# Side-chain swaps in a nanobody against a DUF4426 protein

The target is a DUF4426 domain-containing protein from Gammaproteobacteria.

Target sequence: MSKFFLVNLIASIMLFSLPSQAEQKAQLGNYEVHYVAFNSTFIPAEVAKIYGLQRSRYNGLINITVLDSKSANKTPVAVNISGTARNLIGNQKNLEFKEIREGESIYYIAELRHSNEETFRFKLTIDDGKSQQLLEFQQKFYVD

Starting nanobody, numbered sequentially rather than by an antibody scheme: EVQLVESGGGLVQAGGSLRLSCVASGIDLSRLLLAWYRQPPGNERDWVATIFLRYSSYADSVKGRFTVSRDNAKNTLYLQMNSLEPEDTATYYCWDLQYNIWGQGTLVTVSS

This is the structural model for those sequences.
Amino acid sequence: MSKFFLVNLIASIMLFSLPSQAEQKAQLGNYEVHYVAFNSTFIPAEVAKIYGLQRSRYNGLINITVLDSKSANKTPVAVNISGTARNLIGNQKNLEFKEIREGESIYYIAELRHSNEETFRFKLTIDDGKSQQLLEFQQKFYVD
Amino acid sequence: EVQLVESGGGLVQAGGSLRLSCVASGIDLSRLLLAWYRQPPGNERDWVATIFLRYSSYADSVKGRFTVSRDNAKNTLYLQMNSLEPEDTATYYCWDLQYNIWGQGTLVTVSS
Repeated sequence: MSKFFLVNLIASIMLFSLPSQAEQKAQLGNYEVHYVAFNSTFIPAEVAKIYGLQRSRYNGLINITVLDSKSANKTPVAVNISGTARNLIGNQKNLEFKEIREGESIYYIAELRHSNEETFRFKLTIDDGKSQQLLEFQQKFYVD
Repeated sequence: EVQLVESGGGLVQAGGSLRLSCVASGIDLSRLLLAWYRQPPGNERDWVATIFLRYSSYADSVKGRFTVSRDNAKNTLYLQMNSLEPEDTATYYCWDLQYNIWGQGTLVTVSS
């Protein structure tokens, strides 16, 4: 029951967010940056262990993927990512991004402890060694 | 317009096989996390299989019988279902975590 209601709630949020697909993708300078925040419980336990990620109802994950929008195939780009998550009452947490390479793809995953229905505003700096780009987005997390 | 469309469901005898497809349009299927869920008649939606990056994982009830895979060139997620049992009867849904979108489902009925 709880899994089904959680999935339905996510689907309802998805319907509300469909016209704003750009909120999970941003053009920043020469880069197309894909971002998503989600609960670590979506990752199978054995796979979370492989990547050294803590799977918990209280642990969220943020994934960032950076693509060169000027290349024909939107080639993945290795970058340095740093930044913070700030909740609505002003508490701020620093994020530690782990680089994960899968074939030619490059992922940046950070962990974030959260409470039920806690909303964070993310401010991330994406640095390619020549310039810096700022990525901001907001995400509400659930414990279920 | 972003959507996922499942197909390949149908009526099959116990012990048979089916291959489900989930085709994305309006987006590229993400490589981060893709999943199959199923909803048996009168029951809640249950997890079936997940691809996270290069790793696949399965619910205990389907391990060894089902295989999840993807074909990026066709923008398609697959579920190969072998040795089907009546308990596998359900509507099957694909899910893309990046965009938090679901397909409309494809019905699989396994007769004894």

All structures and binding outcomes here were computed, and none was measured.

## Design 1: R54->S

With R54->S in CDR2, predicted affinity fell far below that of the parent, the best design so far. The arginine had lain against target E102 and formed a salt bridge with it, whereas serine made no stable contact, probably for lack of reach. The nanobody shifted, and its L32 left target F38, N63 and Y107.

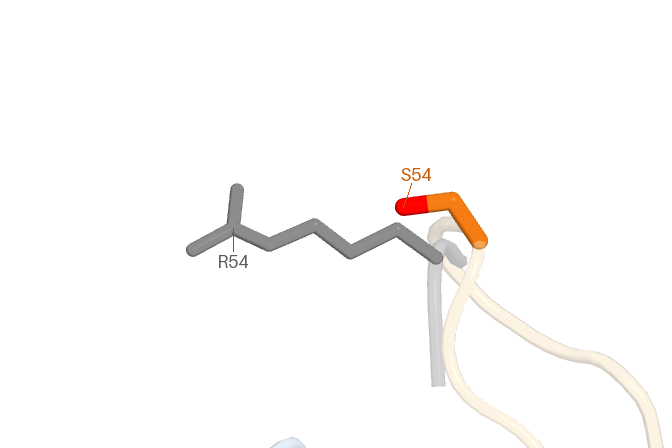
R54->S with the old binder overlaid on the new pose, old side chain gray and new orange; target residues, blue in these close-ups, are too distant to be drawn. These views use one predicted model apiece and draw its polar contacts as dashes; the discussion ignores those that don't recur across predictions.

## Design 2: Y55->P

Y55->P in CDR2 gave a severely impaired binder in the prediction. The tyrosine had covered V47, I50 and Y51 on a target helix, and the variant could not be placed reliably. Proline is short and restricts the backbone, so it may have both uncovered that patch and distorted the loop.

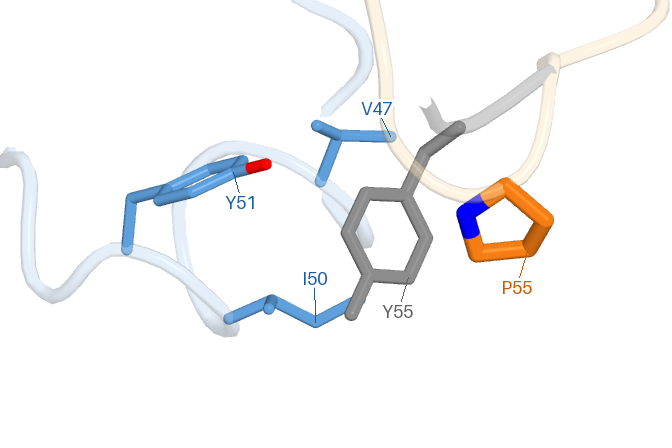
Y55->P overlaid on the earlier design's pose, with target V47, I50 and Y51.

## Design 3: R54->T and I101->P

The variant carrying R54->T in CDR2 and I101->P in CDR3 was predicted to bind worse than the parent. Threonine still touched target E102 but could not form the salt bridge, and neither residue at binder position 101 held a steady contact. As the pose moved, binder L33 lost target I43 and binder L97 lost target F42. Shortening residue 54 was a plausible cause, though the proline may have contributed.

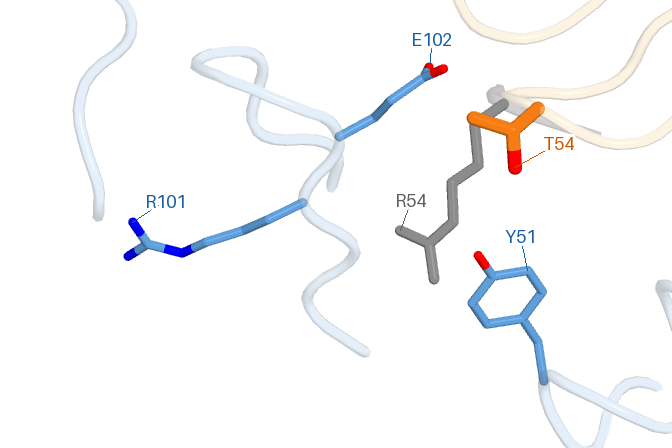
R54->T, with target Y51, R101 and E102.

## Design 4: L32->F

After L32->F in CDR1, predicted affinity stayed about level. The ring kept leucine's contacts with F38, N63 and Y107 on the target's strands and reached I109, while its backbone hydrogen-bonded to Y107. However, binder L33 and L97 came off target F42, and binder Q98 traded its hydrogen bond to the target's Y35 backbone for one to N63. Gains and losses apparently cancelled, and the swap was not kept.

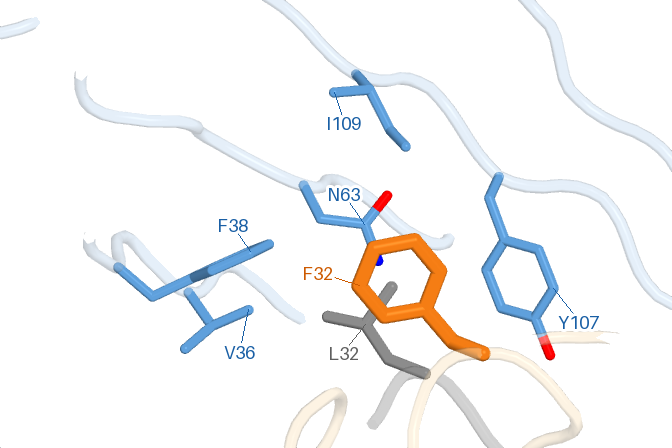
L32->F, with target V36, F38, N63, Y107 and I109.

## Design 5: R31->K and S57->A

R31->K in CDR1 with S57->A in CDR2 yielded an improved binder in the model, and this became the parent. Lysine, like arginine, only grazed target S105 and Y107. Alanine stayed against target P44 and replaced serine's hydrogen bond to E46 with simple packing, while binder L32 lost target Y107. These contacts did not explain the gain, and neither swap could be credited alone.

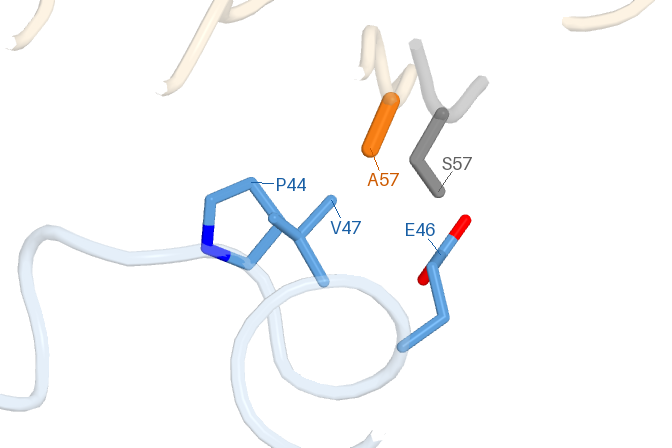
S57->A, with target P44, E46 and V47.

## Design 6: T50->G and F52->L

With T50->G and F52->L together in CDR2, computed binding was far worse. The threonine had rested on target P44, and the phenylalanine had nestled among target I43, V47, Y51 and L53. No dependable pose emerged. Both swaps removed bulk facing a hydrophobic surface, so either could have left it poorly filled.

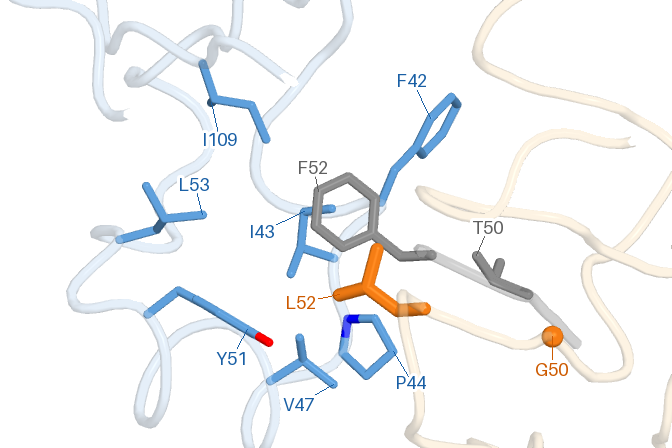
F52->L and T50->G, with target F42, I43, P44, V47, Y51, L53 and I109.

## Design 7: L97->F

L97->F in CDR3 lowered predicted affinity sharply. Leucine had touched target F38 and F42, while phenylalanine kept F38 but exchanged F42 for N63. In the shifted pose, binder L32 lost target F38 and N63, and binder L33 lost F42. New hydrogen bonds to target Y107 and T65 did not compensate. The ring seemed to suit this space less well than leucine, displacing its neighbors.

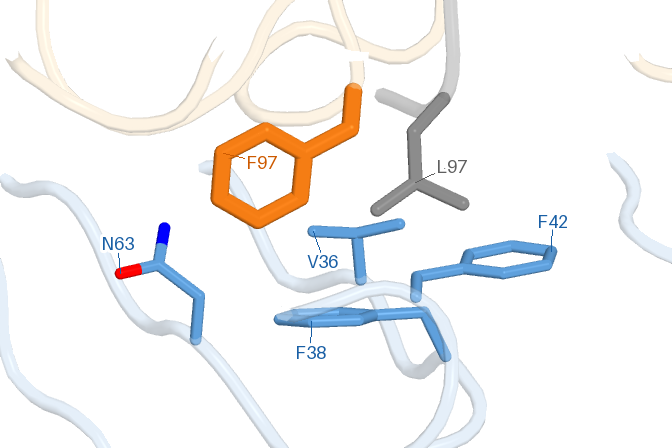
L97->F, with target V36, F38, F42 and N63.

## Design 8: L53->W and L97->R

Combining L53->W in CDR2 with L97->R in CDR3 produced a badly impaired predicted binder. The nanobody's L53 had fitted against target Y51, I100, E102 and Y107, and its L97 against F38 and F42. The model found no convincing placement for the variant. Tryptophan may have been too bulky, or arginine's charge unwelcome on the aromatic patch; the pair left this unresolved.

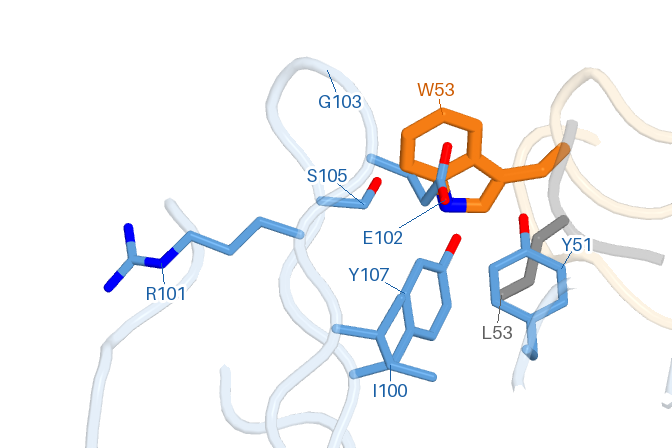
L53->W overlaid on the earlier design's pose, with target Y51, I100, R101, E102, G103, S105 and Y107.

## Design 9: Y55->K

The Y55->K variant was predicted to bind better and became the new parent. Lysine covered the same target residues as tyrosine, V47, I50 and Y51, presumably with the hydrocarbon part of its side chain. Elsewhere, binder R54 gained a backbone hydrogen bond to target Y51, and binder L97 reached target V36. An aromatic ring was evidently unnecessary here, and a flexible chain may have let the loop settle more closely.

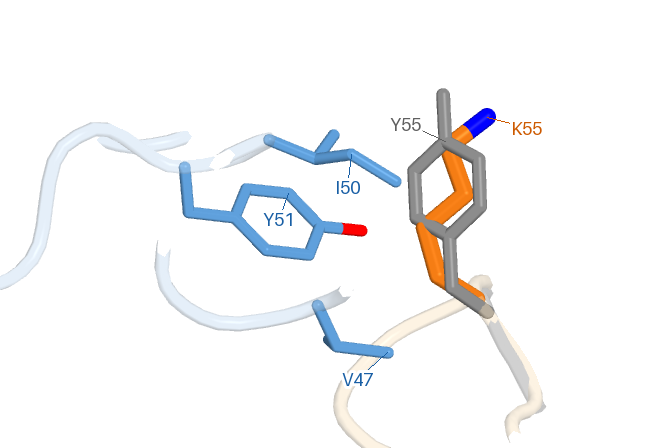
Y55->K, with target V47, I50 and Y51.

## Design 10: L33->V

With L33->V in CDR1, predicted affinity dropped steeply. Leucine had reached target F42 and I43, but valine held neither. The pose shifted, and binder R54 lost its backbone hydrogen bond to target Y51. Since valine is also hydrophobic, the likely problem was its shorter, beta-branched shape.

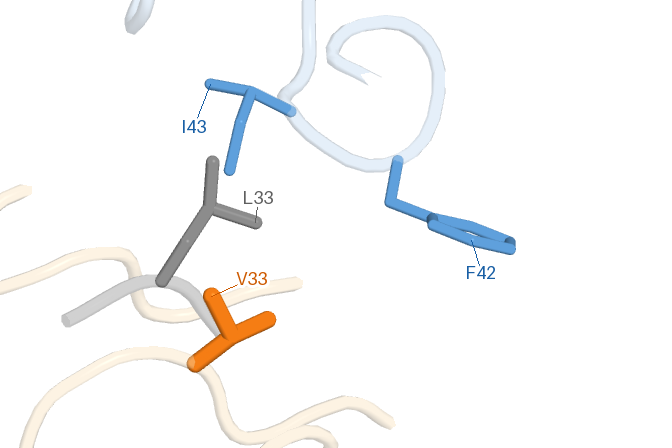
L33->V, with target F42 and I43.

## Design 11: R54->L and Y99->R

R54->L with Y99->R in CDR3 gave a greatly impaired binder by prediction. Leucine kept neither the backbone hydrogen bond to target Y51 nor the contact with E102. The tyrosine had leaned on target E23, but its replacement only brushed H34, forming no salt bridge despite its positive charge. The nanobody moved, taking its L32 off target F38 and its W47 off target P44. Either swap could have been responsible.

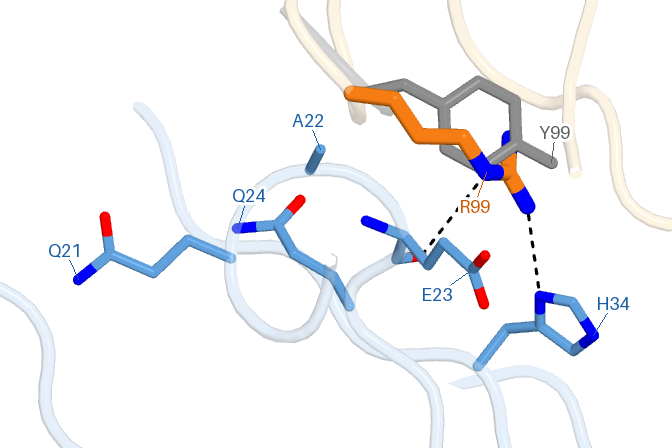
Y99->R, with target Q21, A22, E23, Q24 and H34.

## Design 12: S56->T

For S56->T in CDR2, computed binding was about equivalent, and the parent stayed. Serine had skimmed target E46 and V47, and threonine skimmed only V47, so the added methyl group found little to do. Binder R54 lost its backbone hydrogen bond to target Y51, and framework K63 lost its salt bridge to target E46, suggesting that neither was essential.

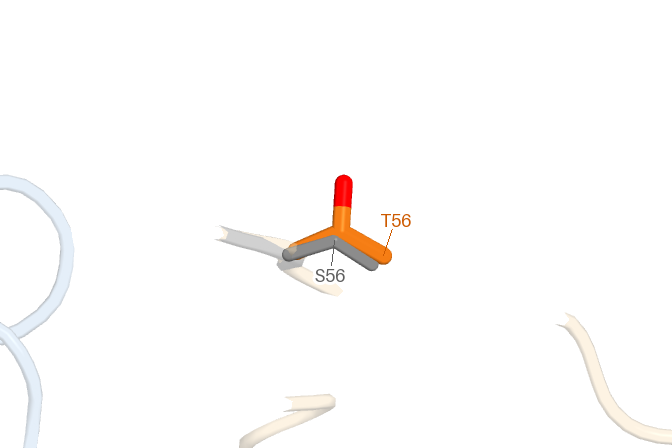
S56->T, with no target residue near enough to be drawn.

## Design 13: L53->A

L53->A in the nanobody sent predicted affinity far down. Leucine had spanned target Y51, I100, E102 and Y107, whereas alanine made only glancing contact with E102, and the binder adopted a different pose. This single swap suggested that the leucine anchored CDR2 between the target's helix and strands.

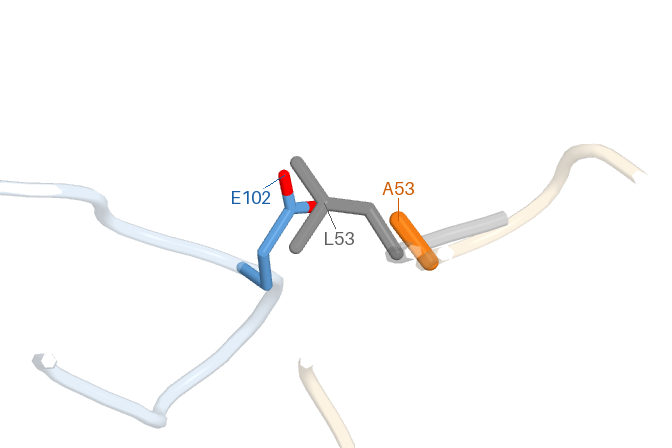
L53->A with the old binder overlaid on the new pose, beside target E102.

## Design 14: Y99->H

Y99->H left a heavily impaired binder in the model. The tyrosine had lain against target E23, and the variant had no trustworthy pose. The smaller, more polar ring may have covered that loop poorly, though so modest a contact hardly explained so large a loss.

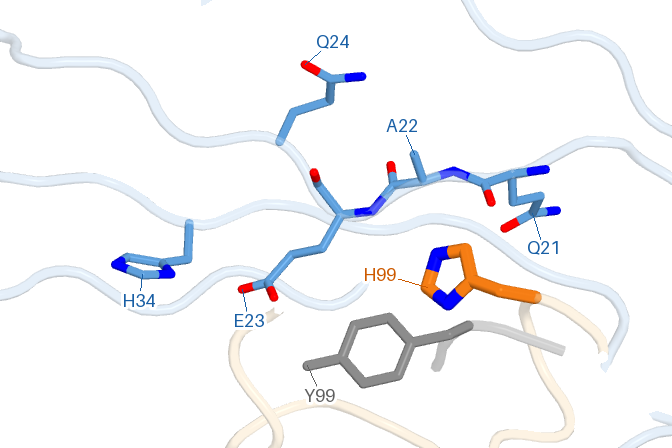
Y99->H, with target Q21, A22, E23, Q24 and H34.

## Design 15: R54->M

The R54->M variant was predicted to bind about as well as the parent and was not carried forward. Methionine preserved both the backbone hydrogen bond to target Y51 and the packing against E102. In this parent, then, the positive charge seemed dispensable. Set beside serine, threonine and leucine, the result pointed to a long, unbranched side chain, although the latter two were tried only with other swaps.

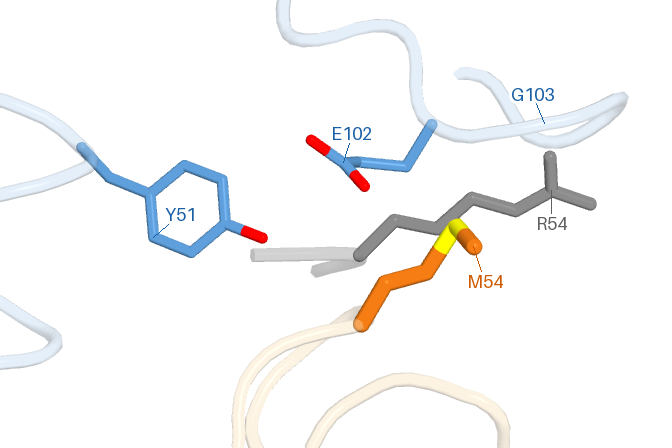
R54->M, with target Y51, E102 and G103.

## Design 16: L97->N and Y99->H

With L97->N and Y99->H, predicted affinity fell a long way. Leucine had contacted target V36, F38 and F42, but polar asparagine scarcely met F38, and histidine made no lasting contact. The pose shifted, binder L32 left target F38, and binder Q98 lost its hydrogen bond to the target's Y35 backbone. Y99->H had been very costly alone, so asparagine's share remained uncertain.

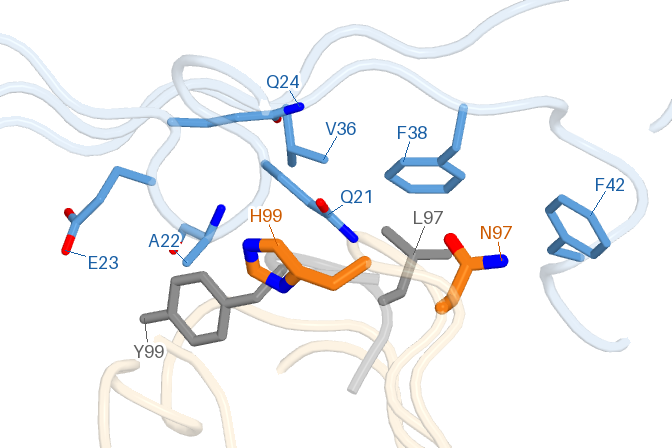
L97->N and Y99->H, with target Q21, A22, E23, Q24, V36, F38 and F42.

## What the target wants from a binder

The best design overall was design 9, carrying R31->K, Y55->K and S57->A. It was predicted to bind far better than the starting nanobody, with a confidently modelled interface.

Final sequence: EVQLVESGGGLVQAGGSLRLSCVASGIDLSKLLLAWYRQPPGNERDWVATIFLRKSAYADSVKGRFTVSRDNAKNTLYLQMNSLEPEDTATYYCWDLQYNIWGQGTLVTVSS

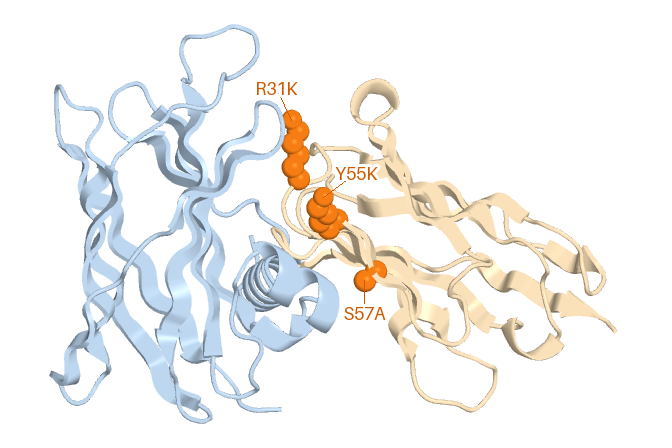
The final complex, target pale blue and binder pale orange, with side chains that differ from the start as orange spheres.

The predictions favored well-fitted hydrophobic side chains at the center. The clearest cases were binder L33 against target F42 and I43, binder L53 against Y51, I100, E102 and Y107, and binder L97 against V36, F38 and F42. Binder T50 and F52 also lined this surface but were changed only together. Binder position 32, over target F38 and N63, accepted leucine or phenylalanine.

Around that center, the predictions favored a long, unbranched residue at binder position 54 beside target E102, lysine at 55 across the target helix, and tyrosine at 99 against target E23. Binder K31 and A57 helped as a pair, while position 56 tolerated serine or threonine.

The swaps to avoid, by these predictions, were those that shortened binder residues 33, 53 or 54, or put proline at 55, phenylalanine at 97 or histidine at 99. Preserving the hydrophobic fit appeared to matter more than adding hydrogen bonds.